The target is a DNA-packaging protein from Lactobacillus: MSIKSLLTTVEPEDLQDVKNFCKVDGDLEDQEITGMMLSARRDIIGQVGDRIDDFFDDNWNFKYAVWLKTYHSYNNRDTSSNAMTFEIQDTYNSTINAMKDDYRYRVWLEDKENDHDDGERNEN

The starting binder is a nanobody, numbered sequentially along its chain: QLQLVESGGGLVQAGGSLRLSCTASGSTFYMGWFRQGPGKEREFVAVILVDFDVTYYVDSVKGRFTISRDNAKNTLYLQMNSLKSEDTAVYYCAATETMAPDFAYWGKGTRVTVSS

Structure prediction before any mutation:
Amino acid sequence: MSIKSLLTTVEPEDLQDVKNFCKVDGDLEDQEITGMMLSARRDIIGQVGDRIDDFFDDNWNFKYAVWLKTYHSYNNRDTSSNAMTFEIQDTYNSTINAMKDDYRYRVWLEDKENDHDDGERNEN
Amino acid sequence: QLQLVESGGGLVQAGGSLRLSCTASGSTFYMGWFRQGPGKEREFVAVILVDFDVTYYVDSVKGRFTISRDNAKNTLYLQMNSLKSEDTAVYYCAATETMAPDFAYWGKGTRVTVSS
């Protein structure tokens, strides 16, 4: 799934996974939850990087970070606070840091592979 | 120290099924399965978040593998159906006691061999 698609579209199965994580029954809140998911994806991708279009495909850390952030947003939309909210934020940040490390390594690998003059850098 | 003991690996023909088990010696927050095929890096297979009843699978096993948990026995399962030769690997159970993104505890692994 492309980064452009991740920033604009939430697939039904992804929405259902987040609803299960948030323990939400029914579909009355689907539009709100979708908006929170897209906001979370924008935040994660903005922090990690967007040079590798498939970096977030089959990526457990990305899935988990989206679930954590959406859960946090969903439970804090009414200005309430609790200890679980702080733990979720800390875990979210740690998950993003793990992705940053992986992303940096993968960029390094692609830069090594593209050190020769070829057509792969023409997407500037 | 949390200990994880896998079982259920073996030799099976392509198209067949196996069920892997993993027993944890204490409380876990999430548990998962990884695998390492010959000459390959260890790869993620599936995870279950125990208290949230939420699962996630790598695309290559989706629809064929089912992760589940018996909370009373602290036992994780991986039901593997429609097995392919590409599923040949040592399968590792992994777990953490916290929400941390890294799996802190690993089993010794159980070998699955899928013959054609």

All structures and binding effects here are model predictions, not experimental findings.

Problem: What does mutating Y to I at position 30, in the binder's CDR1 loop, do?

Solution: Predicted affinity rises, and this candidate becomes the baseline. Isoleucine rests against target Y64 as tyrosine did, so that contact apparently needs no aromatic ring. Binder P101 also trades target S94 for Y64.

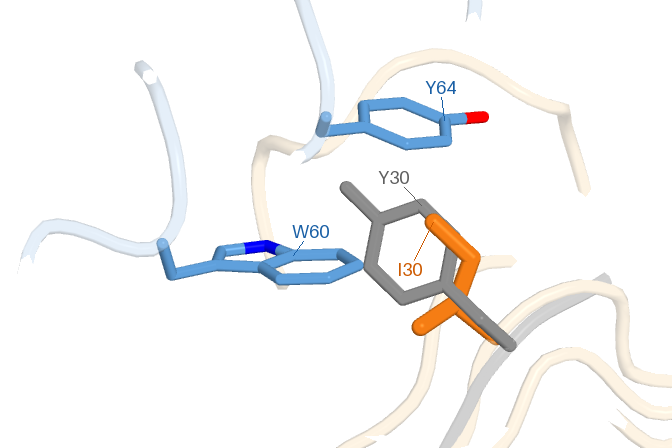
Y (gray) to I (orange) at position 30, with target W60 and Y64 in blue. Only one of the repeated predictions is pictured each time, with dashes for its possible hydrogen bonds; only those that persist from model to model count as bonds in the text.

Problem: How does V to I at position 47, at the start of CDR2, fare?

Solution: Computed binding goes down, so the baseline stands. Valine touches target W60, while the mutant cannot be placed reliably. The extra carbon may crowd a snug contact in this setting.

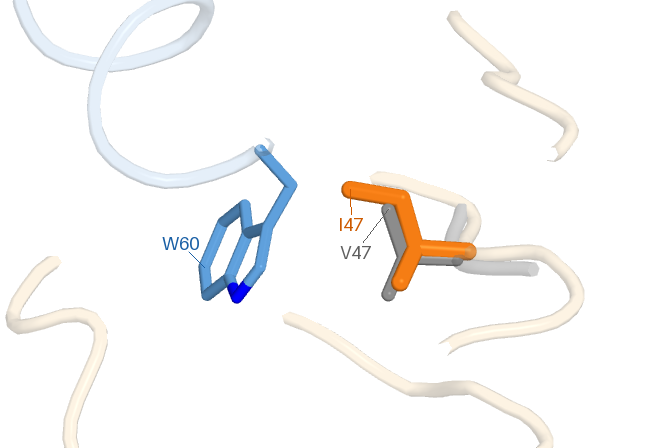
V to I at position 47, beside target W60.

Problem: What follows from D to F at position 102, in CDR3?

Solution: Predicted affinity is about the same, and the mutation is not kept. Aspartate has no stable partner, whereas phenylalanine lies against target S94 and A98. Added contact alone does not guarantee a gain.

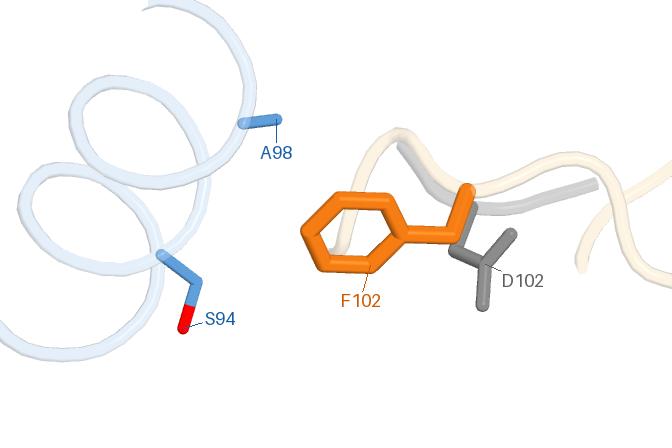
D to F at position 102, with target S94 and A98.

Problem: Does F to W at position 52, in CDR2, make a difference?

Solution: The candidate is inferior by the score and is dropped. Phenylalanine touches target F21 and K23, but tryptophan keeps only K23. Losing the contact between aromatic rings plausibly explains the decline.

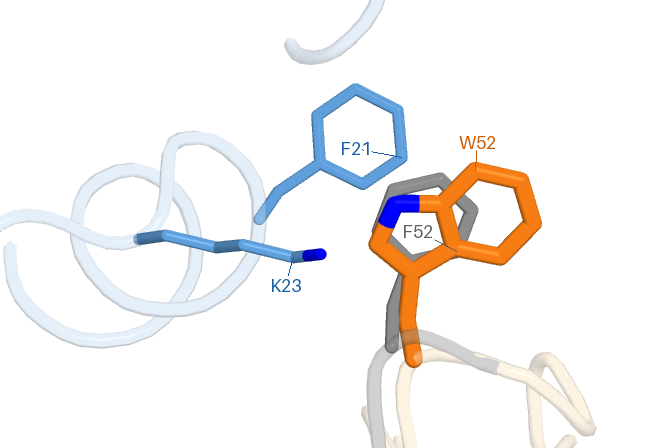
F to W at position 52, near target F21 and K23.

Problem: What happens with V to W at position 47?

Solution: Predicted affinity falls sharply, and valine stays. No dependable binding arrangement emerges, probably because tryptophan's double ring is too large for the space valine fills against target W60.

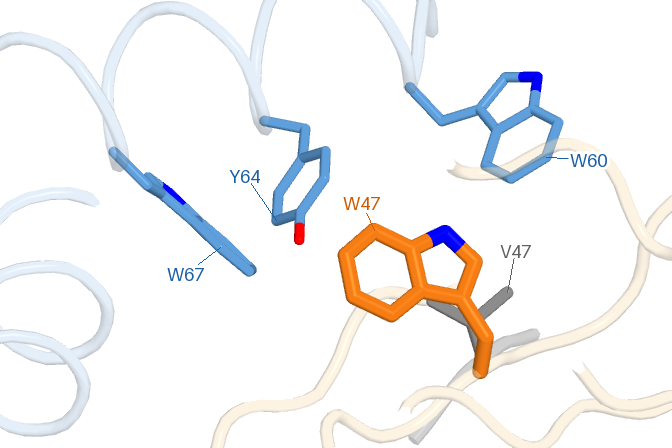
V to W at position 47, with target W60, Y64 and W67.

Problem: How does A to G at position 100, in CDR3, compare?

Solution: Computed binding is essentially unchanged, and so the baseline remains. Both residues only graze target T91, suggesting that alanine's methyl group contributes little. Binder P101 shifts from target Y64 back to S94.

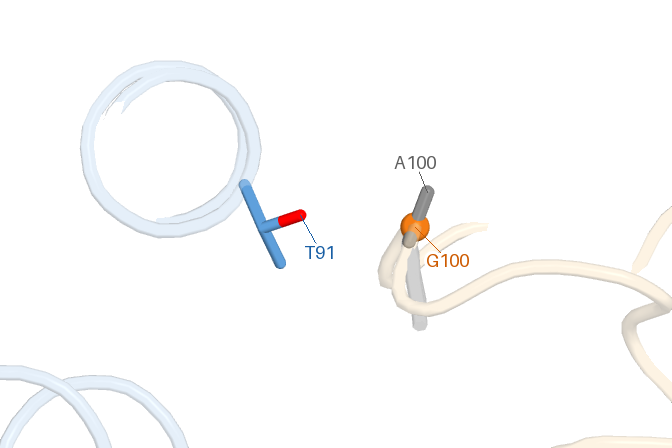
A to G at position 100, beside target T91.

Problem: What comes of combining V to I at position 47, L to I at position 49 and A to S at position 100?

Solution: The candidate is about level by the score and is not adopted. Binder I47 still meets target W60, and I49 keeps leucine's aromatic partners, target F21, W60, Y64 and W67. Binder S100 only brushes target T91, which binder M99 no longer touches. Isoleucine at 47 is tolerated here, so its effect seems to depend on the residues around it.

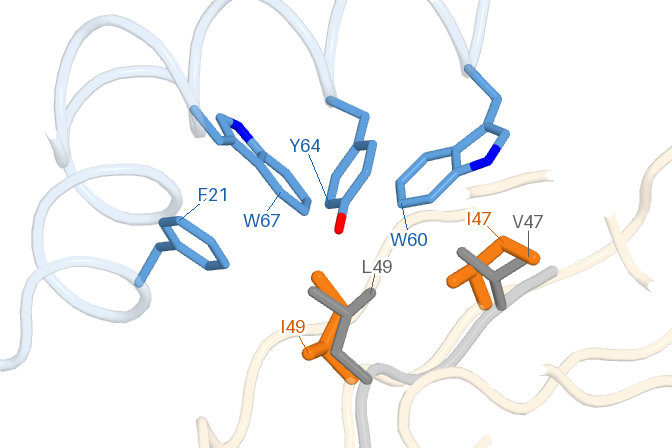
L to I at position 49 and V to I at position 47, with target F21, W60, Y64 and W67.

Problem: What is the effect of V to Y at position 47?

Solution: Computed binding goes down steeply, leaving the baseline in place. As with tryptophan, the binder has no reliable placement, which again suggests too little room for a ring beside target W60.

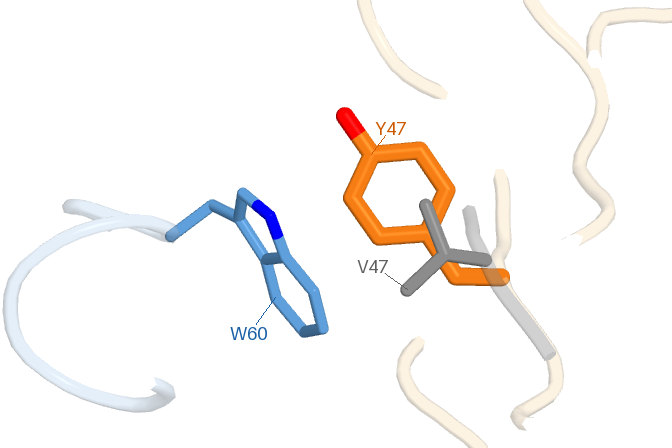
V to Y at position 47, next to target W60.

Problem: How does the binder respond to T to S at position 96, P to F at position 101 and A to P at position 104, all in CDR3?

Solution: This candidate is far inferior by the score and is set aside. Its docking is uncertain. Of the original residues, only P101 has a steady partner, target Y64. Removing one proline and adding another may reshape the loop, but no single mutation can be blamed.

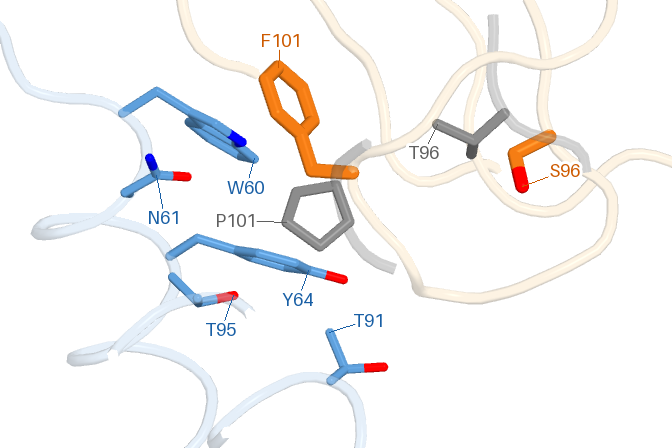
P to F at position 101 and T to S at position 96, with target W60, Y64 and T95.

Problem: What about V to I at position 47, A to S at position 100 and D to F at position 102 together?

Solution: Predicted affinity rises greatly, and all three join I30 in the baseline. Binder I47 holds target W60, S100 skims target T91, and F102 covers target S94 and A98, whose small side chains may leave room for a ring. Backbone hydrogen bonds appear from binder D53 to target N20 and from binder P101 to target W60. Meanwhile binder F44 moves from target W60 to D58, and binder L49 and M99 lose target W60 and T91, respectively.

Neither I47 nor F102 helps alone, and S100 is not tested alone. The gain belongs to the combination, perhaps through a resettling of the interface.

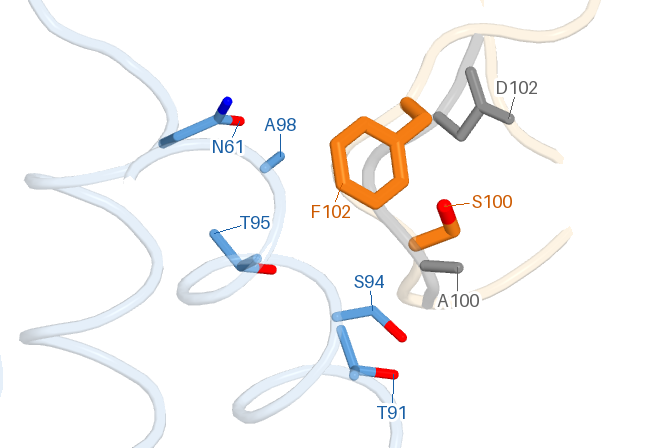
D to F at position 102 and A to S at position 100, with target T91, S94 and A98.

Problem: What does Y to N at position 56, on the strand leaving CDR2, do?

Solution: Computed binding goes down markedly, so tyrosine is retained. It lies against target W60 and K63 and hydrogen-bonds to the backbone of target N59. Asparagine keeps K63, touches target W67 and bonds to target D17, but gives up W60 and N59. Binder F44 also loses target D58, and P101 loses its bond to W60. The new polar contact seems a poor substitute for the ring's broad surface.

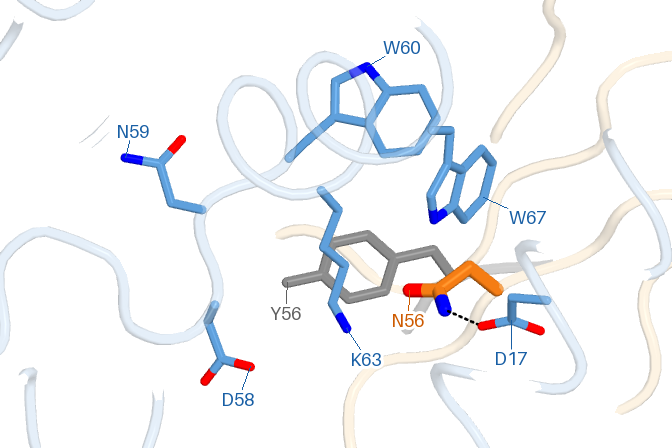
Y to N at position 56, with target D17, N59, W60, K63 and W67.

Problem: How do L to D at position 49, M to T at position 99 and F to Y at position 102 fare?

Solution: Predicted affinity falls a long way, and none is kept. No trustworthy complex is predicted. In the baseline, L49 touches target F21 and W67, M99 reaches target E87 and I88, and F102 meets target S94 and A98. Burying aspartate's charge among aromatic rings is a plausible cost, though the mutations are not separated.

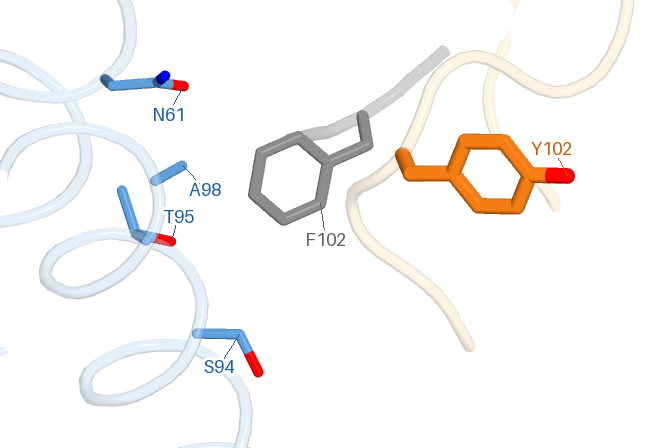
F to Y at position 102, laid onto the baseline's pose, with target S94 and A98.

Problem: What results from V to I at position 54, P to F at position 101 and F to D at position 102?

Solution: By the score the candidate is far inferior, so the baseline holds. Its position on the target is unresolved. The mutations put at risk V54's fit against target N20, F21 and W67, P101's against target W60, Y64 and T95, and F102's against target S94 and A98. Any of these could matter.

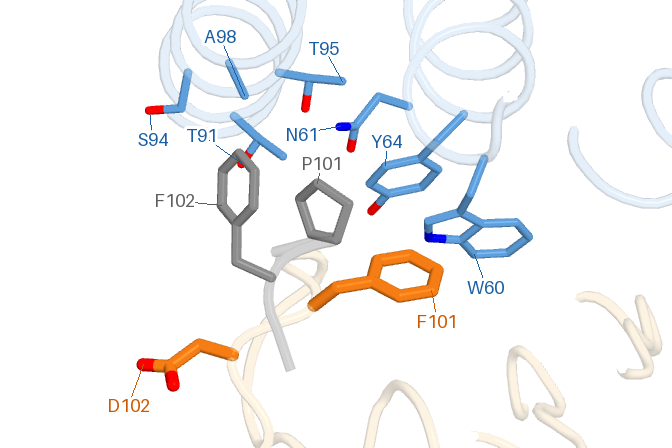
P to F at position 101 and F to D at position 102, with target W60, Y64, S94 and A98.

Problem: Where do I to W at position 47, V to G at position 54 and M to Y at position 99 lead?

Solution: Computed binding goes down heavily, and the candidate is discarded. It has no convincing docked structure. Tryptophan at 47, damaging alone in the earlier baseline, is a suspect. Glycine also removes the side chain facing target F21 and W67, and tyrosine replaces a flexible methionine beside target I88.

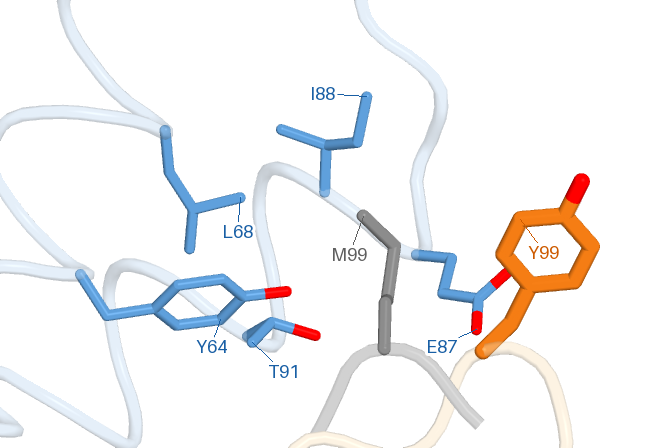
M to Y at position 99, laid onto the baseline's pose, with target Y64, E87 and I88.

Problem: What is the outcome of T to Y at position 55, P to V at position 101 and F to N at position 102?

Solution: Predicted affinity falls substantially, and the baseline is unchanged. Binder Y55 finds no steady partner, and V101 only grazes target Y64 and T91. Binder N102 hydrogen-bonds to target W60, N61 and T95, and its neighbors S100 and F103 gain contacts too. However, binder F52 and V54 lose target F21, and D53 loses its bond to target N20. The gains in CDR3 seem to come at the expense of CDR2.

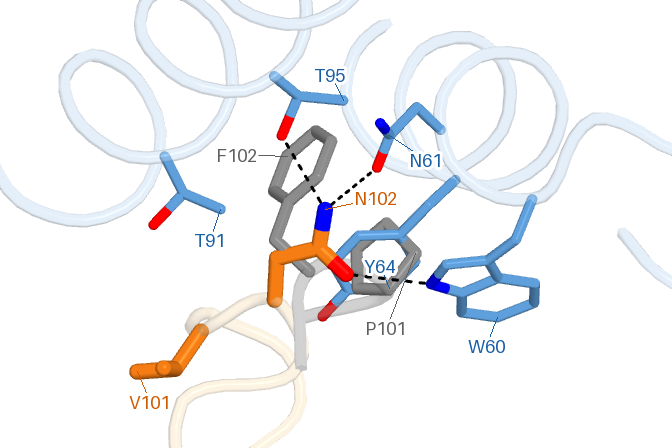
F to N at position 102 and P to V at position 101, with the old binder laid onto the new pose near target W60, N61 and T95.

Problem: How do I to V at position 47, D to G at position 53 and F to D at position 102 compare with the baseline?

Solution: They are far inferior by the score and are not carried forward. Valine still touches target W60, but G53 loses the bond to target N20, and D102 leaves target S94 and A98. Binder F44 and P101 lose their links to target D58 and W60, respectively, while M99 regains target T91. This appears to undo much of the earlier resettling.

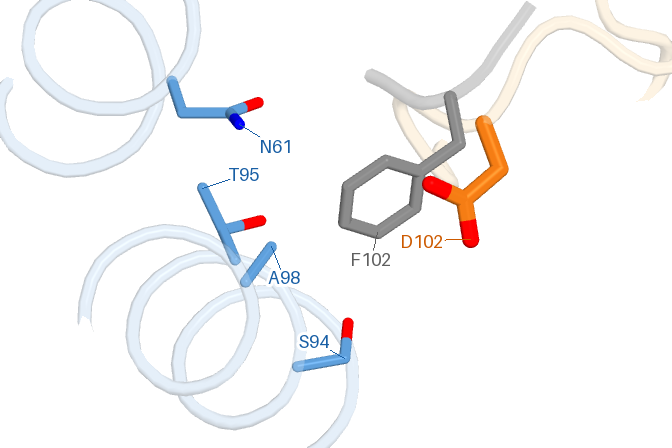
F to D at position 102, with target N61, S94, T95 and A98.

Problem: Does T to Y at position 98, in CDR3, matter?

Solution: Computed binding goes down sharply, so threonine stays. It makes only glancing contact with target E87, whereas tyrosine brushes target K23 with the binder docked differently. Bulk at a marginal position can apparently disturb the whole arrangement, though these faint contacts do not explain how.

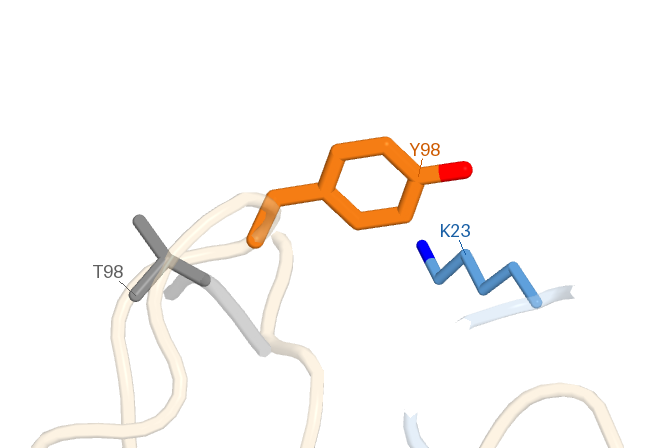
T to Y at position 98, with the old binder laid onto the new pose near target K23.

Problem: What happens with F to Y at position 29, I to M at position 47 and F to Y at position 102?

Solution: Predicted affinity falls steeply, and the baseline stands. Two hydroxyl groups are added, one where F29 grazes target Y64 and one where F102 meets target S94 and A98, and a longer side chain replaces I47 at target W60. With no reliable structure for the mutant, the cause remains open.

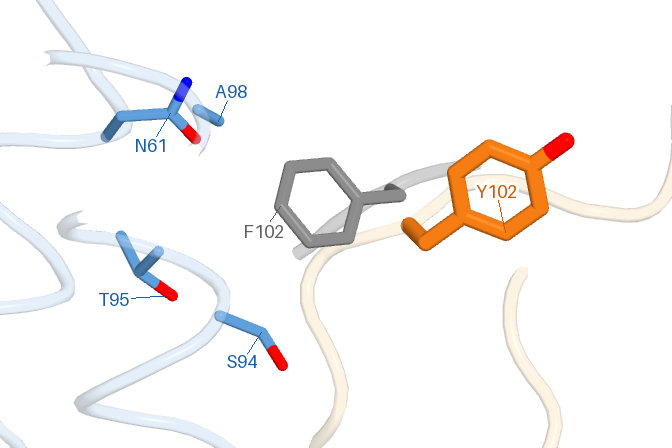
F to Y at position 102, near target N61, S94, T95 and A98.

The best design, far superior to the start by the score, carries Y to I at position 30, V to I at position 47, A to S at position 100 and D to F at position 102: QLQLVESGGGLVQAGGSLRLSCTASGSTFIMGWFRQGPGKEREFVAIILVDFDVTYYVDSVKGRFTISRDNAKNTLYLQMNSLKSEDTAVYYCAATETMSPFFAYWGKGTRVTVSS

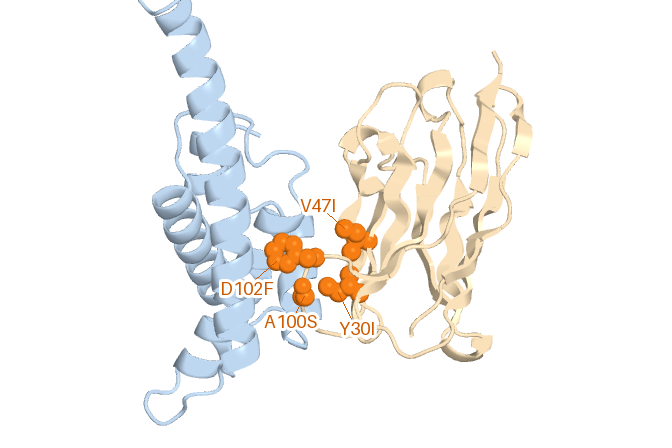
The final complex, with the target pale blue, the binder pale orange and the mutated side chains as orange spheres.

The predictions favor a binder that covers the target's aromatic F21, W60, Y64 and W67 with closely fitting hydrophobic side chains. On the binder, that means aliphatic residues at 30, 49 and 54, phenylalanine at 52, and a tyrosine at 56 that offers both a ring and a hydrogen bond. Position 47 needs a compact, branched residue, with isoleucine favored alongside S100 and F102. In CDR3, M99, P101 and F102 line the target's helical surface from E87 to A98, and backbone hydrogen bonds from binder D53, M99 and P101 complete the interface.

The predictions disfavor aromatic rings at 47, tryptophan at 52, asparagine at 56 and tyrosine at 98. A charge at 49 and replacements for M99 or P101 also look risky, although that evidence comes only from combined mutations.